The target is a MerR HTH family regulatory protein from Bacteroidota, and the sequence shown may be a single domain of it. The site combines its N-terminal loop with neighboring strand and helix surfaces.

Target sequence: MESLEMIPADEFCLHHNIEISFIYSLRDSGLLEVVASEERLFVPIEQLAHLEKLARLHFNLNINLEGLETINHLLDKINEMQHHIVHLSNRLKRYEDMS

The binder is a 122-residue nanobody (VHH), starting from: QVQLQESGGGLVQAGGSLRLSCAASGTTLRYFYNGWYRQAPGKERELVASITTKGSTNYADSVKGRFTISRDNAKNTVYLQMNSLKPEDTAVYYCAVGFRSPSSGDIEIAYWGQGTQVTVSS

Here is the predicted structure of the unmutated complex.
């Protein structure tokens, strides 16, 4: 894969001095989307911020894979709540504009 | 959409300095090979300087000690500091991004910038 919208997982690991086995672990746990092409692993650019966060949590804060799964779920829930807050705020504004 | 935008070229007197910038969007430069290439009129495009994912640098013999490549990951930008410029440095300078083969170490360029003109007067 020669698209710059796909990050080579081996180069990510080299940059951060971590083992490729971490990427396999995240893939196998369903925490990260990984694309295999021509004997190389890639991570979509959309997943890069997520991957960098998971790596920081695991290696810098010593959070195991089960903890990463829990954190990921909680972050998804927070995102849903934030989206809901924006929706309710927009509805409130319509009432204020009607008055 | 990936875009590379070079800037900082222009006209400069021999012995002067210029700093070229290559700002990227649509991707992040830190996980790829980054290079500066140049092409003088009637000549083939040649590597000037490169920087790897780990930050290792390489320079053409003709520019060693005068040019410095660097990368600012926070700004997603690669720089080429050019000091002690000579008329023979006159060329169009291109930013390049590519992939390093893990087995051979060979570089395949995936995307080129549009180029910026550097002219060094004597």
């Amino acid at each position: 894969m020669e698209s710059l919208e796909m990050i080579p997982a081996d180069e990510f690991c080299l940059h951060h001095n971590i083992e490729i086995s971490f990427i396999y672990s995240l893939r196998d746990s369903g925490l990260l989307e990984v694309v295999a092409s021509e004997e190389r692993l890639f991570v979509p650019i959309e997943q890069l911020a997520h991957l960098e966060k998971l790596a920081r949590l695991h290696f810098n804060l010593n959070i195991n894979l089960e903890g990463l799964e829990t954190i990921n779920h909680l972050l998804d829930k927070i995102n849903e709540m934030q989206h809901h807050i924006v929706h309710l705020s927009n509805r409130l504004k319509r009432y204020e504009d009607m008055s | 959409q990936v875009q590379l935008q070079e800037s900082g070229g222009g006209l400069v007197q021999a012995g002067g300095s210029l700093r070229l910038s290559c700002a990227a969007s649509g991707t992040t430069l830190r996980y790829f090979y980054n290079g500066w290439y140049r092409q003088a009129p009637g000549k083939e495009r040649e590597l000037v300087a490169s920087i790897t994912t780990k930050g290792s640098t390489n320079y053409a013999d003709s520019v060693k000690g005068r040019f410095t490549i660097s990368r600012d990951n926070a700004k997603n930008t690669v720089y080429l500091q050019m000091n002690s410029l000579k008329p023979e440095d006159t060329a169009v300078y291109y930013c390049a991004v590519g992939f390093r083969s893990p087995s051979s170490g060979d570089i395949e360029i995936a995307y080129w910038g549009q180029g910026t003109q550097v002219t060094v007067s004597s």

Numbering is sequential along each chain and follows no antibody scheme. All structures and outcomes are computed, not measured, with each effect drawn from a comparison of predicted interfaces.

In the starting design, binder V2, T27, F32, V97, F99 and A110 gather around target L4. CDR1 also reaches target helix residues including H15 and E52, CDR2 lies against target E11, L14 and H15, and CDR3 extends to target R40 and F42.

## Mutant 1: K54T

K54T in CDR2 is predicted to boost binding greatly over the starting design. Threonine rests against target L14, as lysine does. Elsewhere, binder F99 gains contact with target S3, and binder T53 loses its hydrogen bond to target E11. A short side chain may cover the leucine at less cost than a long, flexible, charged one. This mutant becomes the running best.

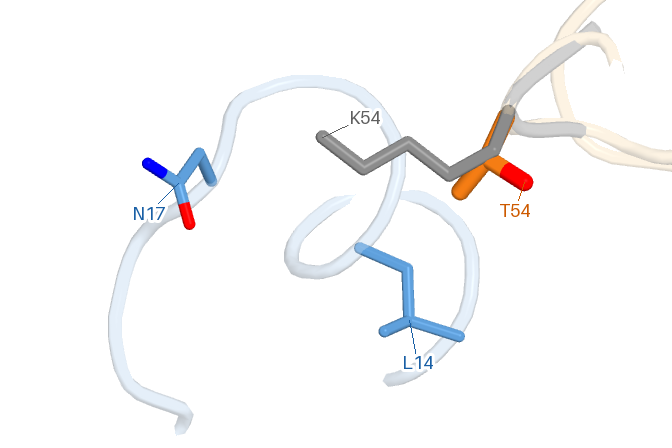
K54T beside target L14 and N17, with the old side chain gray, the new one orange and target residues blue. Only one of the repeated predictions is pictured each time, with dashes for its possible hydrogen bonds; the text follows the consensus of the predictions, so the two can differ.

## Mutant 2: T27V

With T27V in CDR1, the nanobody is expected to be a much weaker binder than the running best. Threonine touches target L4 and hydrogen-bonds to its backbone, while the mutant has no reliable placement. Valine is similar in shape but has no hydroxyl, which suggests that the hydrogen bond matters.

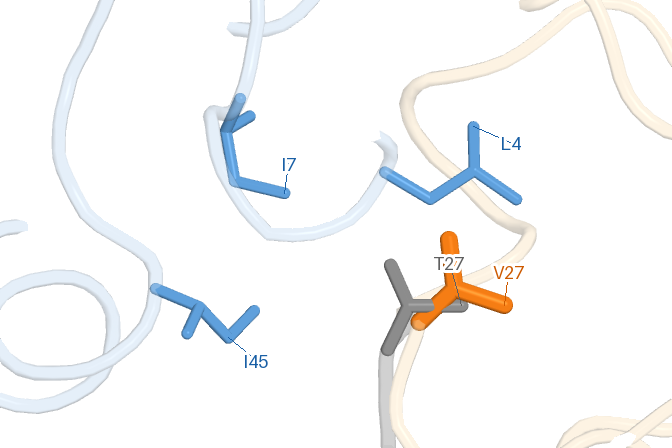
T27V laid onto the earlier pose, near target L4, I7 and I45.

## Mutant 3: T54Y

T54Y is expected to hurt badly. The compact CDR2 threonine sits against target L14, and with tyrosine no convincing complex emerges. A large ring may be hard to accommodate so close to the helix. The running best keeps T54.

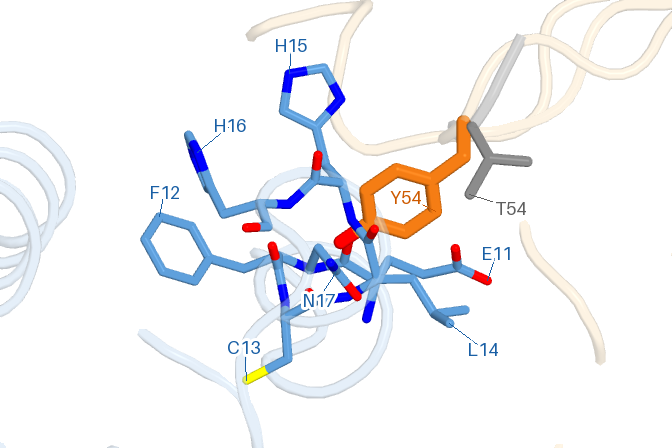
T54Y overlaid on the earlier pose, alongside target residues E11 through N17.

## Mutant 4: T27M

The CDR1 change T27M is predicted to diminish binding sharply. The mutant's position on the target is uncertain, but methionine cannot donate threonine's hydrogen bond to the backbone of target L4. Together with valine, it suggests that hydrophobic contact alone is insufficient here, and T27 stays.

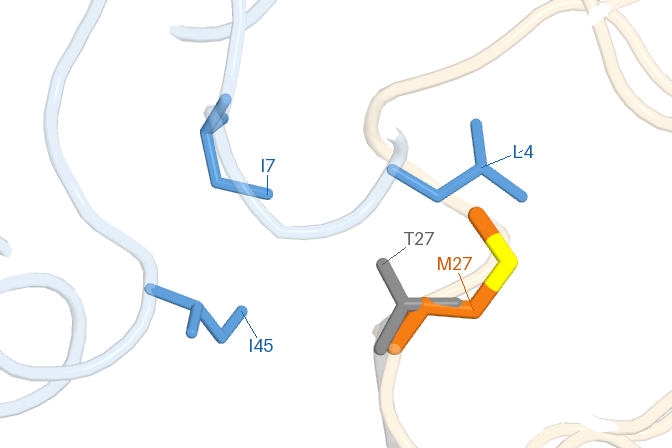
T27M on the earlier pose, with target L4, I7 and I45.

## Mutant 5: T28R

A far weaker binder is expected from T28R. This CDR1 threonine only grazes target I45 and L48, and the arginine mutant cannot be placed with confidence. A long, charged side chain is plausibly a poor partner for these hydrophobic helix residues. The change is dropped.

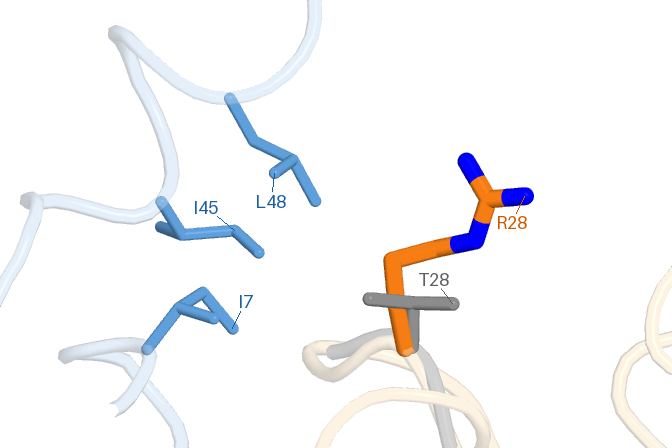
T28R superimposed on the earlier pose, near target I7, I45 and L48.

## Mutant 6: V97P

V97P, at the base of CDR3, is predicted to diminish binding greatly. Valine belongs to the cluster around target L4, and the mutant gives no dependable bound structure. Proline removes a backbone NH and restricts the chain's angles, so it may distort the strand leading into the loop. V97 is retained.

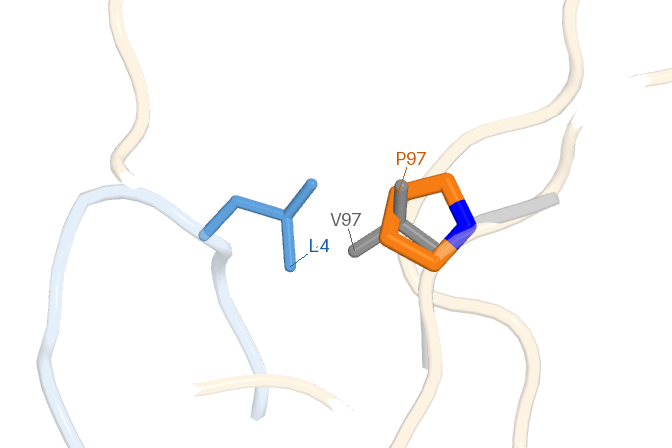
V97P set on the earlier pose, next to target L4.

## Mutant 7: Y31F

Y31F in CDR1 is expected to hurt severely. The tyrosine nestles among target I7, F12, H15, H16 and L48 and hydrogen-bonds to target H16 and E52. Phenylalanine lacks only the hydroxyl, yet the binding arrangement becomes uncertain. Those hydrogen bonds therefore appear to anchor the ring, and Y31 stays.

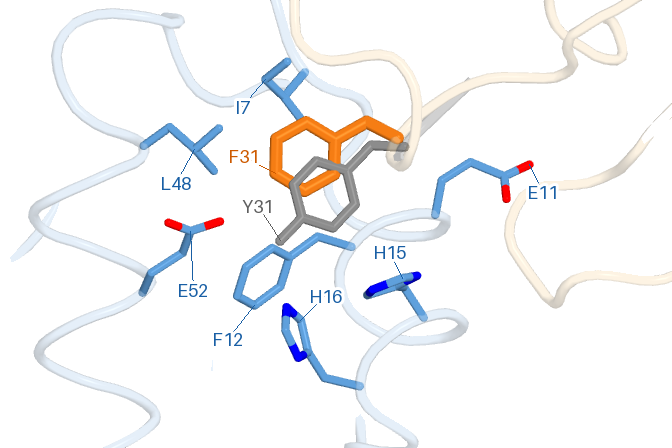
Y31F laid onto the earlier pose, among target I7, F12, H15, H16, L48 and E52.

## Mutant 8: T28F

The T28F mutant is expected to be a weaker binder. Phenylalanine makes fuller contact with target I45 and L48 than threonine does, and binder T53 regains its hydrogen bond to target E11. However, binder Y31 no longer rests against target H16. The added bulk may shift CDR1 at the expense of a more valuable contact, and the running best keeps T28.

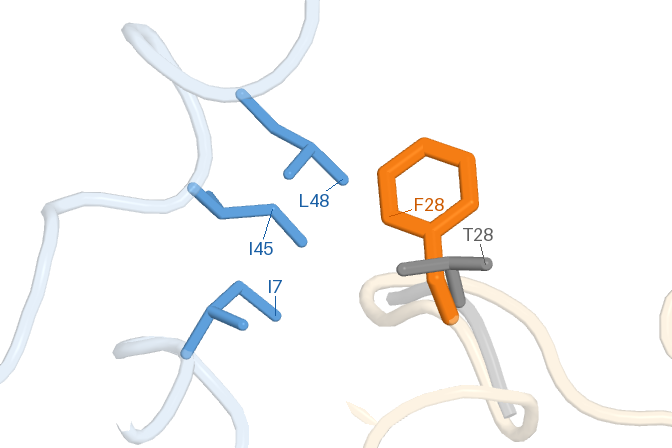
T28F with target I7, I45 and L48.

## Mutant 9: E108N

In CDR3, E108N is predicted to diminish binding substantially. The glutamate lies near target E2, which is also negative, so a neutral amide might be expected to ease repulsion. Instead, the mutant has no well-defined position on the target. The contacts do not explain this result, and the change is not kept.

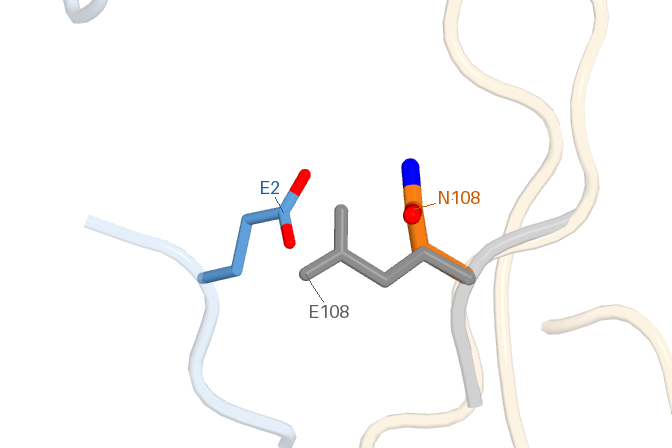
E108N overlaid on the earlier pose, near target E2.

## Mutant 10: F32L

F32L is expected to make a much weaker binder. The CDR1 phenylalanine spans target L4, I7 and P8, whereas the leucine complex is too uncertain to interpret. Leucine is still hydrophobic, so the ring's breadth and flat shape probably matter. F32 remains.

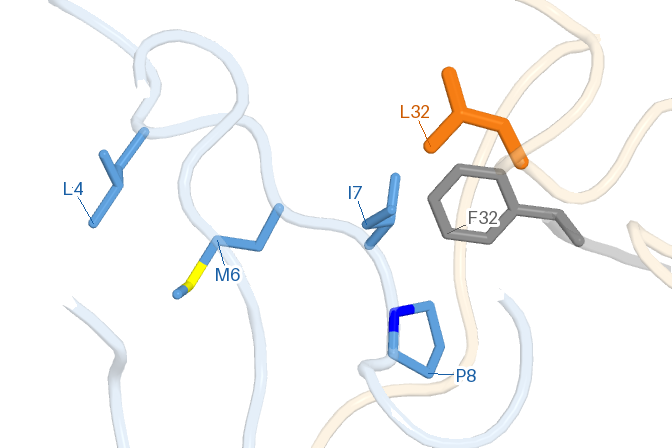
F32L beside target L4, M6, I7 and P8.

## Mutant 11: F32A

F32A is predicted to diminish binding steeply. It removes the ring that covers target L4, I7 and P8, and no trustworthy placement remains. A methyl group presumably leaves much of this hydrophobic patch uncovered. The running best is unchanged.

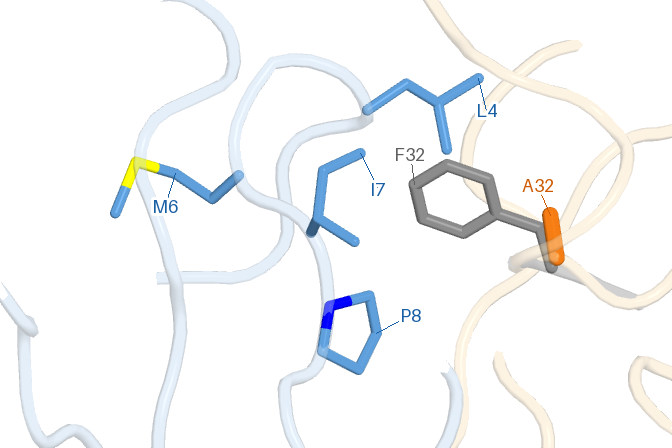
F32A on the earlier pose, with target L4, M6, I7 and P8.

## Mutant 12: R30I

R30I in CDR1 is expected to help. Arginine lies against target H15 and forms a salt bridge with target E52, while isoleucine keeps only the histidine contact. Salt bridges at a protein surface often contribute little, and a less flexible, nonpolar side chain may suit the histidine ring better. The running best now carries R30I/K54T.

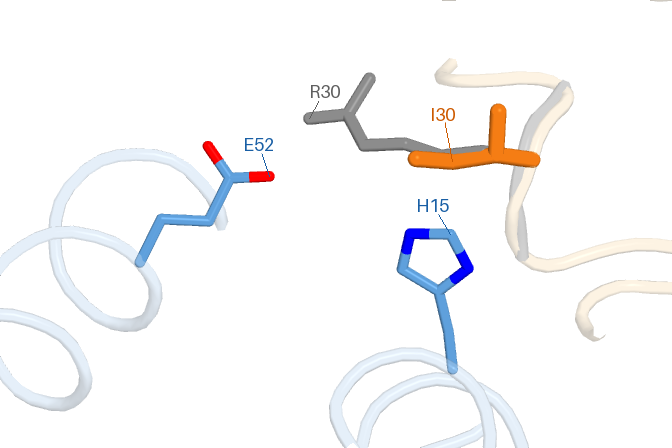
R30I with target H15 and E52.

## Mutant 13: T53V

Against this running best, T53V in CDR2 is predicted to diminish binding. Valine preserves both the contact with target E11 and the backbone hydrogen bond to target H15, and it adds packing against that histidine. The contacts give no clear reason for the loss, though a hydroxyl may be better suited to the nearby glutamate. T53 stays.

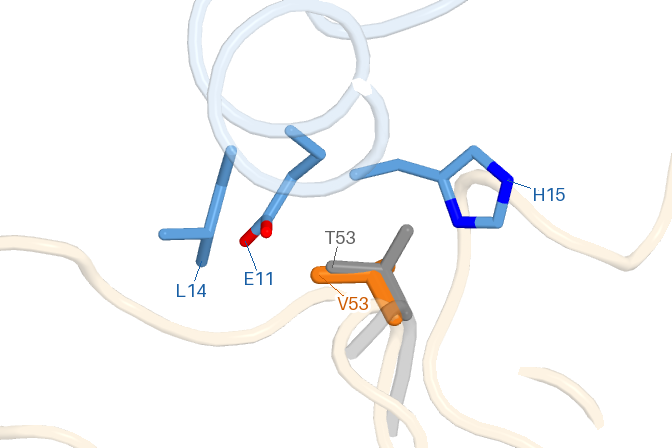
T53V beside target E11, L14 and H15.

## Mutant 14: E108S

E108S is predicted to leave binding about the same. Serine replaces the repulsive pairing with target E2 by a hydrogen bond, while binder T28 loses touch with target L48. The local chemistry looks more favorable but brings no net gain, and it is unclear why serine is tolerated when asparagine is not. The running best keeps E108.

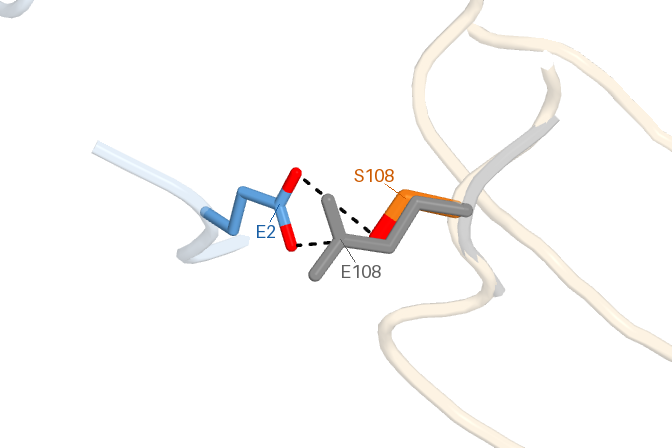
E108S next to target E2.

## Mutant 15: Y111F

Y111F, at the end of CDR3, is expected neither to help nor to hurt. Either ring leans on target L4, and the light contact between binder T28 and target L48 disappears. Unlike the hydroxyl of binder Y31, this one has no hydrogen-bond partner on the target and seems dispensable. The change is not carried forward.

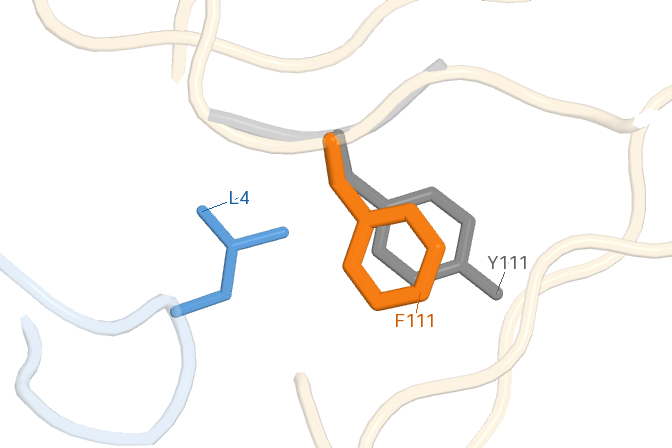
Y111F beside target L4.

## Mutant 16: I30D

A much weaker binder is expected with I30D in CDR1. Isoleucine offers target H15 a nonpolar surface, and the aspartate mutant finds no convincing fit. Aspartate has less hydrocarbon than either isoleucine or arginine, and its charge may be repelled by target E52. I30 is retained.

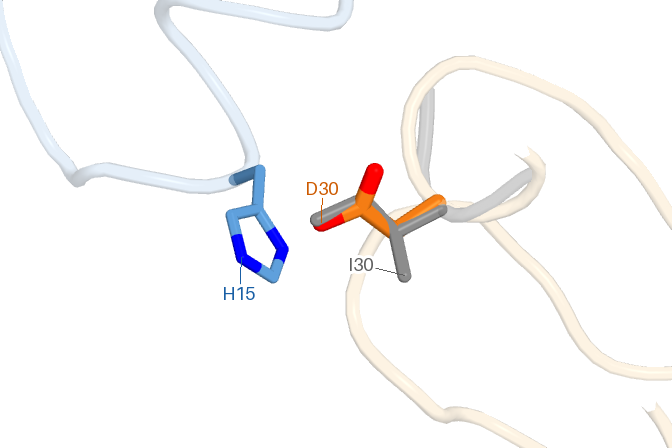
I30D superimposed on the earlier pose, near target H15.

## Mutant 17: S101N

Predicted binding is essentially unchanged by S101N in CDR3. Serine has no consistent contact with the target, and asparagine merely brushes target R40, while binder T28 slips away from target L48. The position appears peripheral, and the running best keeps serine.

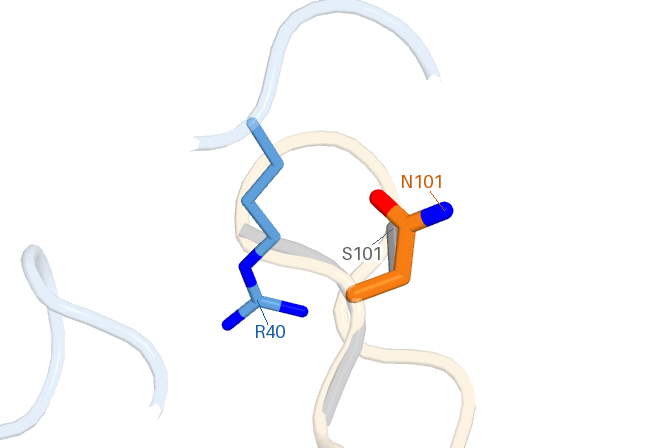
S101N near target R40.

## Mutant 18: F32P

F32P is expected to hurt greatly. The aromatic cover over target L4, I7 and P8 is removed, and the complex cannot be modelled with confidence. As with leucine and alanine, losing the ring is the likely cause, and proline may also distort CDR1. The change is dropped.

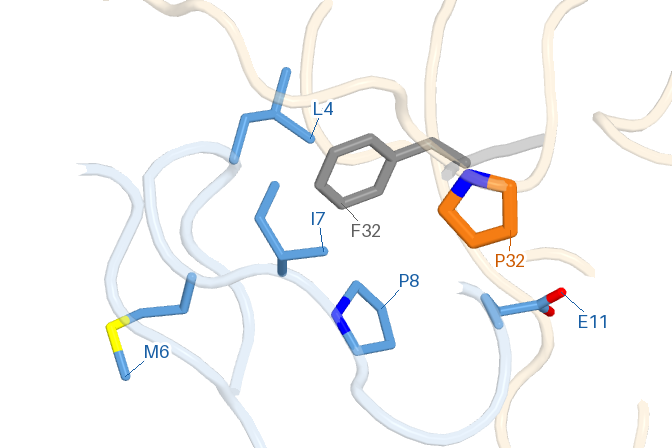
F32P laid onto the earlier pose, with target L4, M6, I7, P8 and E11.

## The final design

The overall best is R30I/K54T. It has a confidently predicted interface and is expected to be a much stronger binder than the starting design. Its model also shows a salt bridge from binder R100 to target E11 and a hydrogen bond from the backbone of binder Q1 to target E5, neither traceable to a particular change.

Final sequence: QVQLQESGGGLVQAGGSLRLSCAASGTTLIYFYNGWYRQAPGKERELVASITTTGSTNYADSVKGRFTISRDNAKNTVYLQMNSLKPEDTAVYYCAVGFRSPSSGDIEIAYWGQGTQVTVSS

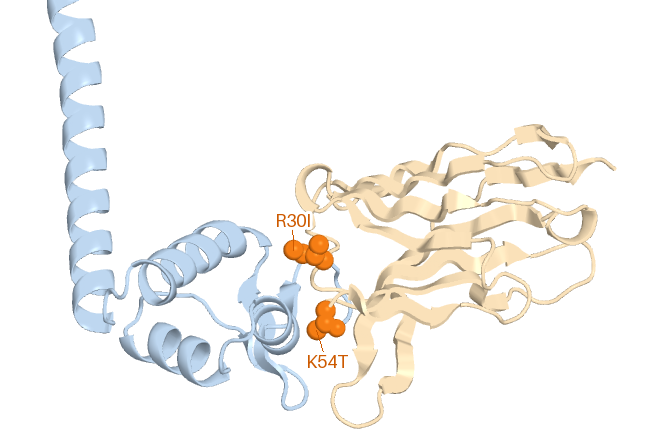
The final complex, with the target pale blue, the binder pale orange and the side chains changed by R30I/K54T as orange spheres.

## What this target wants from a binder

The predictions favor a hydrophobic cluster around target L4, I7 and P8, supported by specific hydrogen bonds. On the binder, that means phenylalanine at 32, valine rather than proline at 97, and threonine at 27 to reach the backbone of target L4. Tyrosine at 31 appears equally central, with its hydroxyl engaging target H16 and E52. Binder F99 also makes broad contact, although no mutant tests it.

Along the helix bearing target L14 and H15, the predictions favor compact, uncharged binder side chains: isoleucine at 30 and threonine at 53 and 54. Asparagine at 101, serine at 108 and phenylalanine at 111 are tolerated without benefit.

The predictions disfavor removing the hydroxyl at binder positions 27, 31 or 53, losing the ring at 32, adding bulk at 28 or 54, and placing aspartate at 30 or asparagine at 108. Extra contact alone is not expected to help, as T28F and T53V illustrate.